# Side-chain swaps in an antibody against an Acidovorax protein

Our target was a C-type lysozyme inhibitor domain-containing protein from an unclassified Acidovorax.

Target sequence: MQRVTTYACDRGPMLVVHWPAQPDGPALLEMNGRTVPLQPERVASGFGYGDGGTYIRGKGNTMYMHTPRALRVNCEAR

Starting antibody Fv, numbered sequentially along each chain: VH: QVQLQQWGAGLLKPSETLSLTCGVYGESLSGYLYSWVRQPPGKRLEWIGEIDSNGSTNYHPSLKSRVTISLDMSKNQFSLNLTSVTAADTAVYFCARVGLFNENDEDPWGQGTLVTVSS VL: DIQMTQSPSFVSASVGDRVTITCRASQGDDLYLAWYQQKPGKAPKLVIYATSKLESGVPSRFSGSGSGTEFTLTISSLQPEDFATYYCQHHDRYYSFGQGTKLEIK

Modelled complex:
Amino acid sequence: MQRVTTYACDRGPMLVVHWPAQPDGPALLEMNGRTVPLQPERVASGFGYGDGGTYIRGKGNTMYMHTPRALRVNCEAR
Amino acid sequence: QVQLQQWGAGLLKPSETLSLTCGVYGESLSGYLYSWVRQPPGKRLEWIGEIDSNGSTNYHPSLKSRVTISLDMSKNQFSLNLTSVTAADTAVYFCARVGLFNENDEDPWGQGTLVTVSS
Amino acid sequence: DIQMTQSPSFVSASVGDRVTITCRASQGDDLYLAWYQQKPGKAPKLVIYATSKLESGVPSRFSGSGSGTEFTLTISSLQPEDFATYYCQHHDRYYSFGQGTKLEIK
């Protein structure tokens, strides 16, 4: 059973994160039917995942996404 | 292959409204962010703002009170209006497209339009 | 917000030289940094994104590095087509550009 969180964001499409079953496994970021695997990253607090270009960071019900070329997208769990 | 072409009036008097249009050719507007950037002569690039394909905007705070970016899905175009211009708004204005994801998509720029505000 | 400061303001160099340009951010953490090349009368072209990733079609003599508040663009062996103005750019809530570094032929 894989946990899934749906995020509403300040711009762009809704984001869906499939959290890994294993602690060192990838999170899967889903947007408009596309899926991007993100690897766990060290963060001071909360969670962090990235692929060296796109990354997500969050804590509690909040998350933000940063992509290599676009401004930060700020999201909240629904 | 996507291409951006821009047009609009290049000579304005103080207090007029700057109005520029950018046409997007070869691809639909959907799924991208569309931005305006300007460069005063001999100075650094300044980001003005952006609009996503749903019409949500984000403007630089220093310009927010004077700027409107709009999107026309039927014409595959987006536009910049900057009200109450002064000589400080003289610059080359560029339109650009930005992708949200780390994809192989191009992030093309328009050719630029010199806008001069007379003193 | 984040201010970007480039150094040097200009570089005079010869074909074949190694050139390094530095960009300093007023605050760090979670910054992605891009480098743009701009020739007179032209739109800027992306060279490096996400601090160290090479844009498609850009020669491998270009490289980027850095973390925190300090970032560099390096051209390992300068070619005639590399003479241009280079801008760093960060993007968080807004895009902010450095003031530019003009690279000229010696």

Every structure and outcome here was computed rather than measured.

## 1. VH Phe101 and VL Asp92

We began with tryptophan in place of VH Phe101 and glutamate in place of VL Asp92. The predicted effect on binding, judged against the start, was an improvement. The larger ring kept target Met31 and Met65 and also reached Thr67. Glutamate preserved the salt bridge to target Arg72, trading a backbone hydrogen bond for packing. The pose shifted, and neither swap could be credited alone. Both were carried forward.

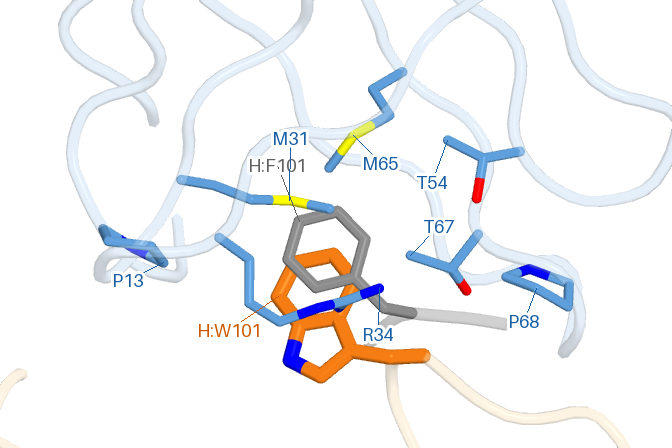
Tryptophan (orange) in place of VH Phe101 (gray), with target residues including Met31, Met65 and Thr67 in blue. In every panel, a dashed line is a polar contact in that particular model; the text follows the consensus of the predictions, so the two can differ.

## 2. VH Asp52

With tyrosine in place of VH Asp52, predicted affinity declined from the best design so far. Aspartate had only grazed target Gly12, whereas tyrosine lay against Gly12 and Pro13 and hydrogen-bonded to Asn32. But the antibody moved, and losses elsewhere, including VH Trp101 against target Thr67, may have outweighed those gains.

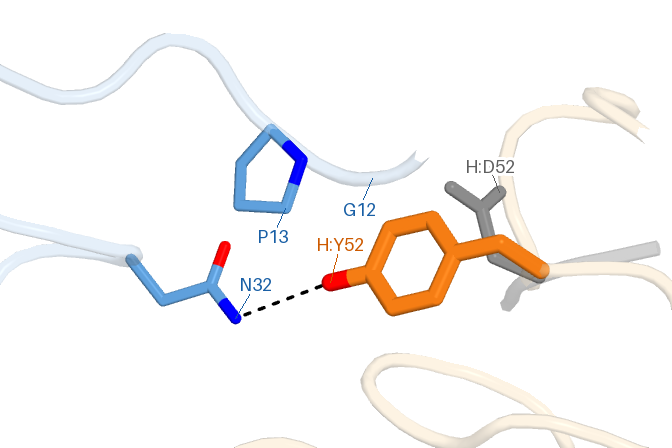
Tyrosine in place of VH Asp52, with target Gly12, Pro13 and Asn32.

## 3. VL Tyr32

Aspartate in place of VL Tyr32 seemed, in the prediction, highly unfavorable to binding. Tyrosine had rested against target Tyr55, His66 and Ala70, hydrogen-bonding to the first. Aspartate kept only His66, adding a hydrogen bond there, and the pose changed. A short carboxylate probably could not replace the ring's broad surface.

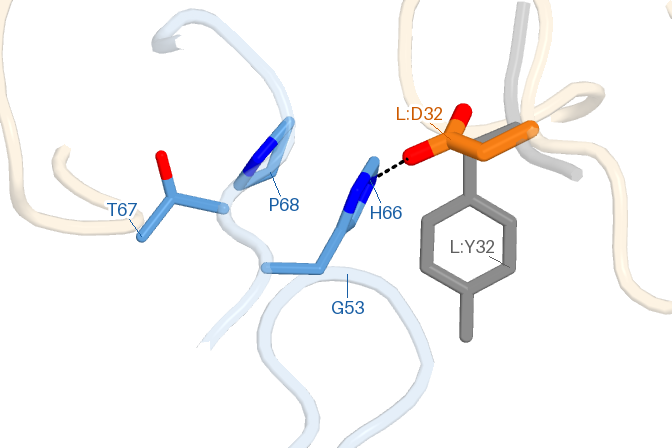
Aspartate in place of VL Tyr32, with target His66, Thr67 and Pro68, the old binder overlaid on the new pose.

## 4. VH Asp107

For tryptophan in place of VH Asp107, the computed result was weaker binding. Aspartate had formed a salt bridge with target Arg69, which tryptophan hardly reached in the altered pose. Charge apparently mattered more here than bulk.

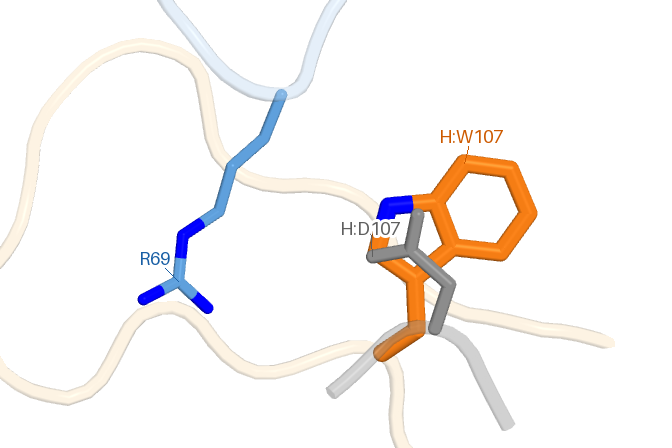
Tryptophan in place of VH Asp107, with target Arg69.

## 5. VH Asp52 and Asn102

Next came tyrosine in place of both VH Asp52 and VH Asn102. The predicted effect, against the best design so far, was a reduction in binding. VH Tyr52 again met target Gly12, Pro13 and Asn32, while VH Tyr102 leaned on target Pro68, which asparagine had only brushed. As in mutant 2, the pose shifted and contacts elsewhere were lost, perhaps offsetting the new packing.

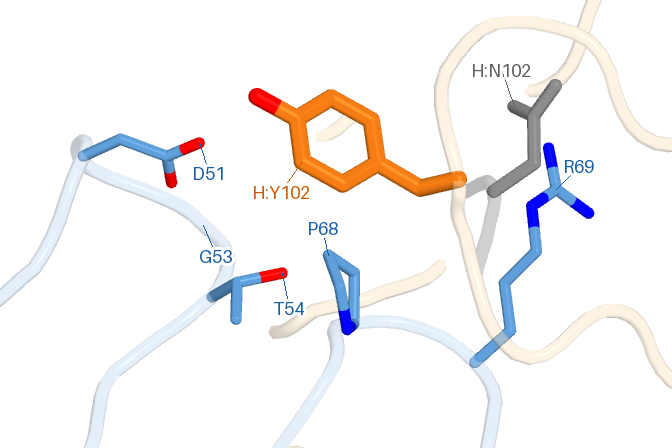
Tyrosine in place of VH Asn102, with target Pro68 and Arg69.

## 6. VH Trp101 and VL His91

With tyrosine in place of VH Trp101 and leucine in place of VL His91, modelled affinity fell. Tyrosine kept target Met31 but exchanged Met65 and Thr67 for Pro13, Asn32 and a backbone hydrogen bond to Arg34. Leucine settled against target Ala70, where histidine had made only glancing contact. Leaving target Met65 may have been costly, but the swaps were not tested separately.

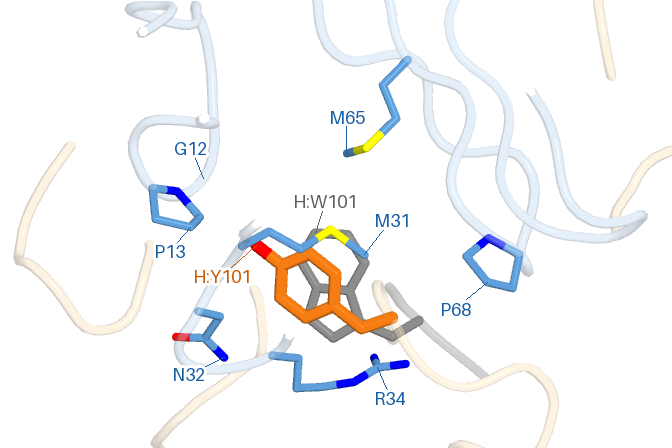
Tyrosine in place of VH Trp101, with target Pro13, Met31, Asn32, Arg34 and Met65.

## 7. VH Asp107 and VL Glu92

Proline in place of VH Asp107, together with aspartate in place of VL Glu92, appeared unfavorable to predicted binding. The pose moved, and proline had no lasting contact with the target. The restored VL aspartate kept the salt bridge to target Arg72 and regained its backbone hydrogen bond, so the lost bridge from VH Asp107 to target Arg69 was the likelier cause.

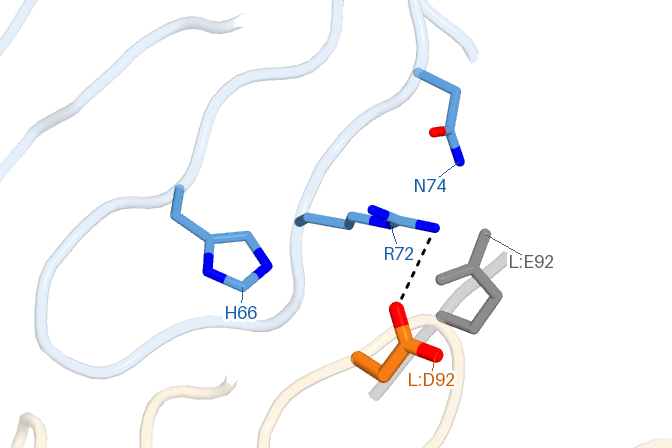
Aspartate in place of VL Glu92, with target His66, Arg72 and Asn74.

## 8. VL Asp29 and Glu55

For glutamate in place of VL Asp29 and proline in place of VL Glu55, the computation gave far weaker binding. Previously, the VL Asp29 backbone had hydrogen-bonded to target Arg72, and VL Glu55 had paired with target Arg69. The mutant could not be placed reliably, so no new contacts were available to explain the drop.

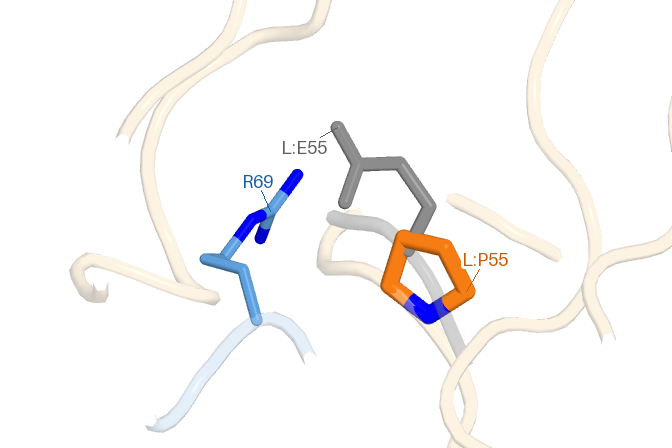
Proline in place of VL Glu55, with target Arg69, the mutant overlaid on the earlier design's pose.

## 9. VH Leu100 and VL Asp30

This mutant carried isoleucine in place of VH Leu100 and phenylalanine in place of VL Asp30. The predicted effect on binding was a large reduction. Leucine had touched target Leu71 and made a backbone hydrogen bond to Thr67, while aspartate had hydrogen-bonded to target Tyr55 and Tyr64. A phenyl ring cannot make those bonds, but the new pose was too uncertain to blame either swap.

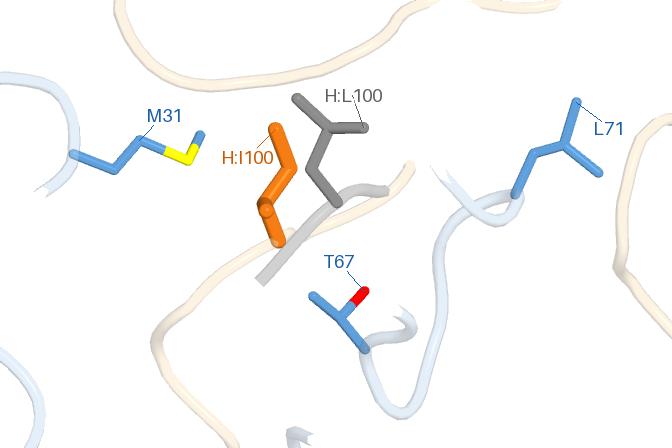
Isoleucine in place of VH Leu100, with target Met31, Thr67 and Leu71.

## 10. VH Asn54 and VL Asp30

With serine in place of VH Asn54 and glutamate in place of VL Asp30, expected affinity declined. Serine gave up a marginal contact with target Asn32. Glutamate kept the hydrogen bond to target Tyr64 and gained a salt bridge to Arg57, but lost the bond to target Tyr55 and the packing against both rings. The shorter acid may have fitted those tyrosines better.

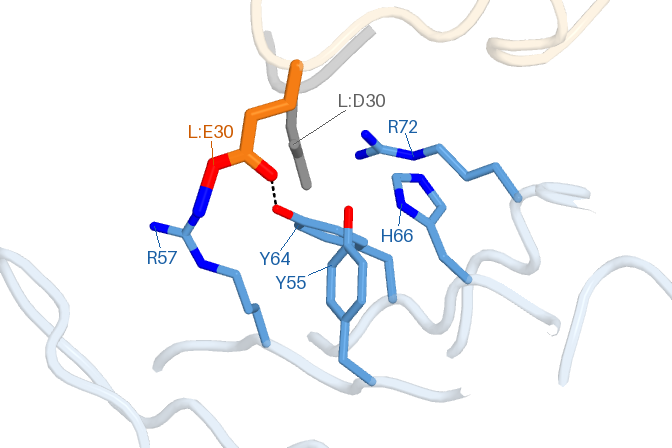
Glutamate in place of VL Asp30, with target Tyr55, Arg57 and Tyr64.

## 11. VL Glu55

Tyrosine in place of VL Glu55 seemed unfavorable to modelled binding. The salt bridge to target Arg69 became a packing contact. Aromatic rings can interact well with arginine, but here an opposite charge apparently served better.

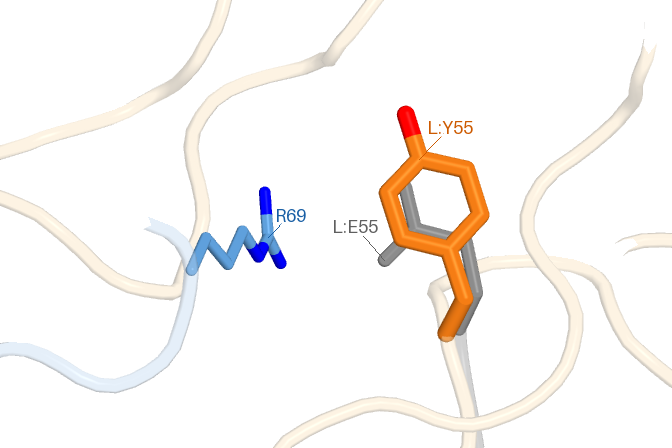
Tyrosine in place of VL Glu55, with target Arg69, the old binder overlaid on the new pose.

## 12. VL Glu55 again

For isoleucine in place of VL Glu55, computed binding was much weaker. Isoleucine scarcely met target Arg69, and the antibody shifted. Offering neither glutamate's charge nor tyrosine's flat face may explain why it fared worst of the three.

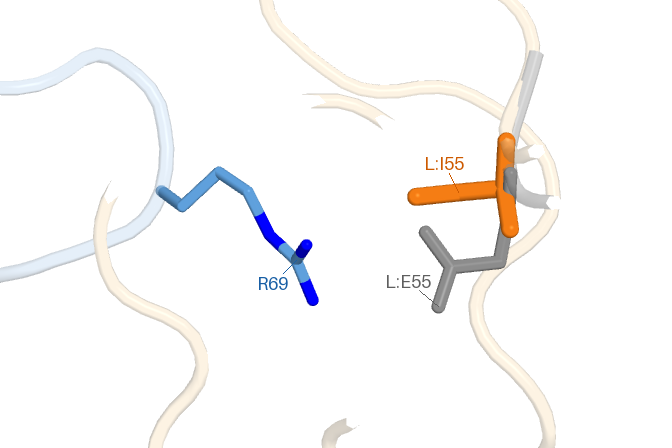
Isoleucine in place of VL Glu55, with target Arg69, the old binder overlaid on the new pose.

## 13. VH Asp52 and VL Glu92

Then came tyrosine in place of VH Asp52 with phenylalanine in place of VL Glu92. The predicted effect on binding, against the best design so far, was an improvement. Tyrosine once more engaged target Gly12, Pro13 and Asn32. Phenylalanine lost the salt bridge to target Arg72 but stayed against it, and VL His91 gained a backbone hydrogen bond to that arginine.

Only VL Phe92 separated this design from mutant 2, so it earned the credit in that setting, possibly by letting the tyrosine fit without a change of pose. Both swaps were carried forward.

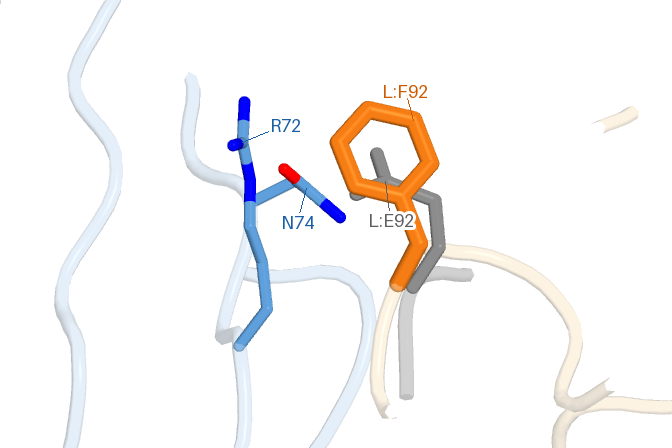
Phenylalanine in place of VL Glu92, with target Arg72 and Asn74.

## 14. VH Leu100 and VL Tyr49

With tyrosine in place of VH Leu100 and aspartate in place of VL Tyr49, predicted affinity fell steeply from the best design so far. Leucine had contacted target Thr67 and Leu71, and the framework residue VL Tyr49 had lain against target Arg69. No trustworthy pose emerged, leaving the cause unresolved.

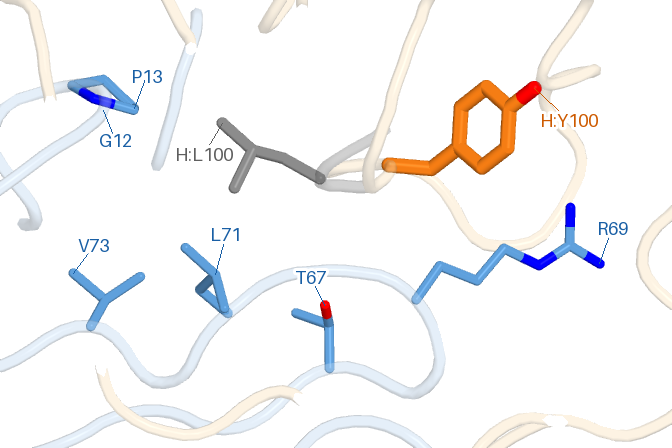
Tyrosine in place of VH Leu100, with target Pro13, Thr67, Leu71 and Val73.

## 15. VH Asp107 and VL Tyr32

Arginine in place of VH Asp107, with aspartate in place of VL Tyr32, appeared very unfavorable to predicted binding. Arginine reversed a charge that had paired with target Arg69, and aspartate removed the ring against target Tyr55, His66 and Ala70. Earlier mutants made both plausible liabilities, but the modelled arrangement was too doubtful to interpret.

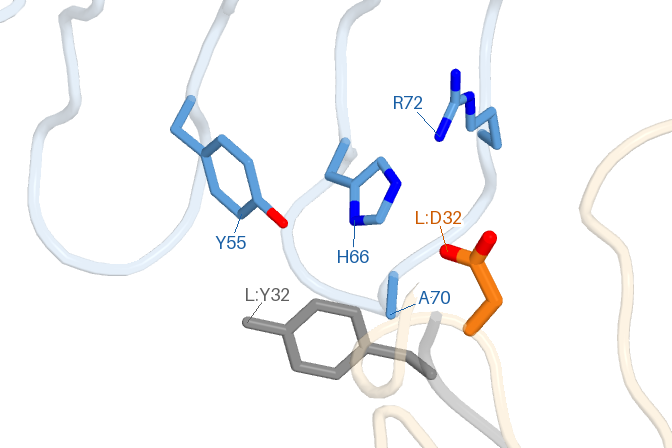
Aspartate in place of VL Tyr32, with target Tyr55, His66 and Ala70, the mutant overlaid on the earlier design's pose.

## 16. VH Leu100

For phenylalanine in place of VH Leu100, the computed result was tighter binding. It kept leucine's contact with target Leu71 and the backbone hydrogen bond to Thr67, and added packing against Gly12, Pro13, Met65, Thr67 and Val73. The ring probably filled this largely nonpolar patch more completely. Although VH Tyr52 lost its hydrogen bond to target Asn32, the swap was kept.

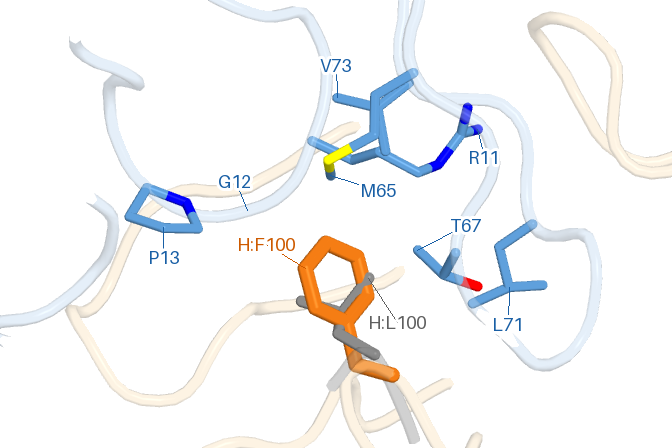
Phenylalanine in place of VH Leu100, with target Gly12, Pro13, Met65, Thr67, Leu71 and Val73.

## What this target wants from a binder

The overall best design carried VH Tyr52, VH Phe100, VH Trp101 and VL Phe92. It had a confidently modelled interface and was predicted to bind far better than the start.

Final sequence: VH: QVQLQQWGAGLLKPSETLSLTCGVYGESLSGYLYSWVRQPPGKRLEWIGEIYSNGSTNYHPSLKSRVTISLDMSKNQFSLNLTSVTAADTAVYFCARVGFWNENDEDPWGQGTLVTVSS VL: DIQMTQSPSFVSASVGDRVTITCRASQGDDLYLAWYQQKPGKAPKLVIYATSKLESGVPSRFSGSGSGTEFTLTISSLQPEDFATYYCQHHFRYYSFGQGTKLEIK

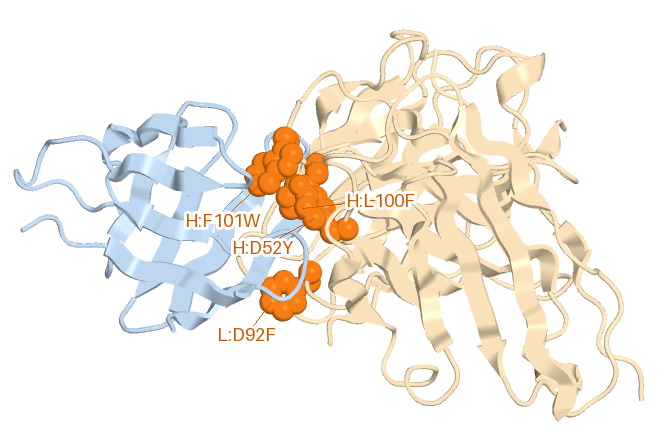
The final complex, with the target pale blue, the antibody pale orange and side chains that differ from the start as orange spheres.

The predictions favored large aromatic side chains in the third VH binding loop, with Phe100 and Trp101 covering target Pro13, Met31, Met65, Leu71 and Val73. They favored acids at VH 107 and VL 55 for target Arg69, and VL Asp30 and VL Tyr32 along target Tyr55, Tyr64 and His66. Beside target Arg72, phenylalanine outperformed glutamate at VL 92 when VH Tyr52 was present. VH Glu50 paired with target Arg11 but was never varied.

The predictions argued against removing either acid facing target Arg69, replacing the VL Tyr32 ring with a short acid, or adding VH Tyr52 without VL Phe92.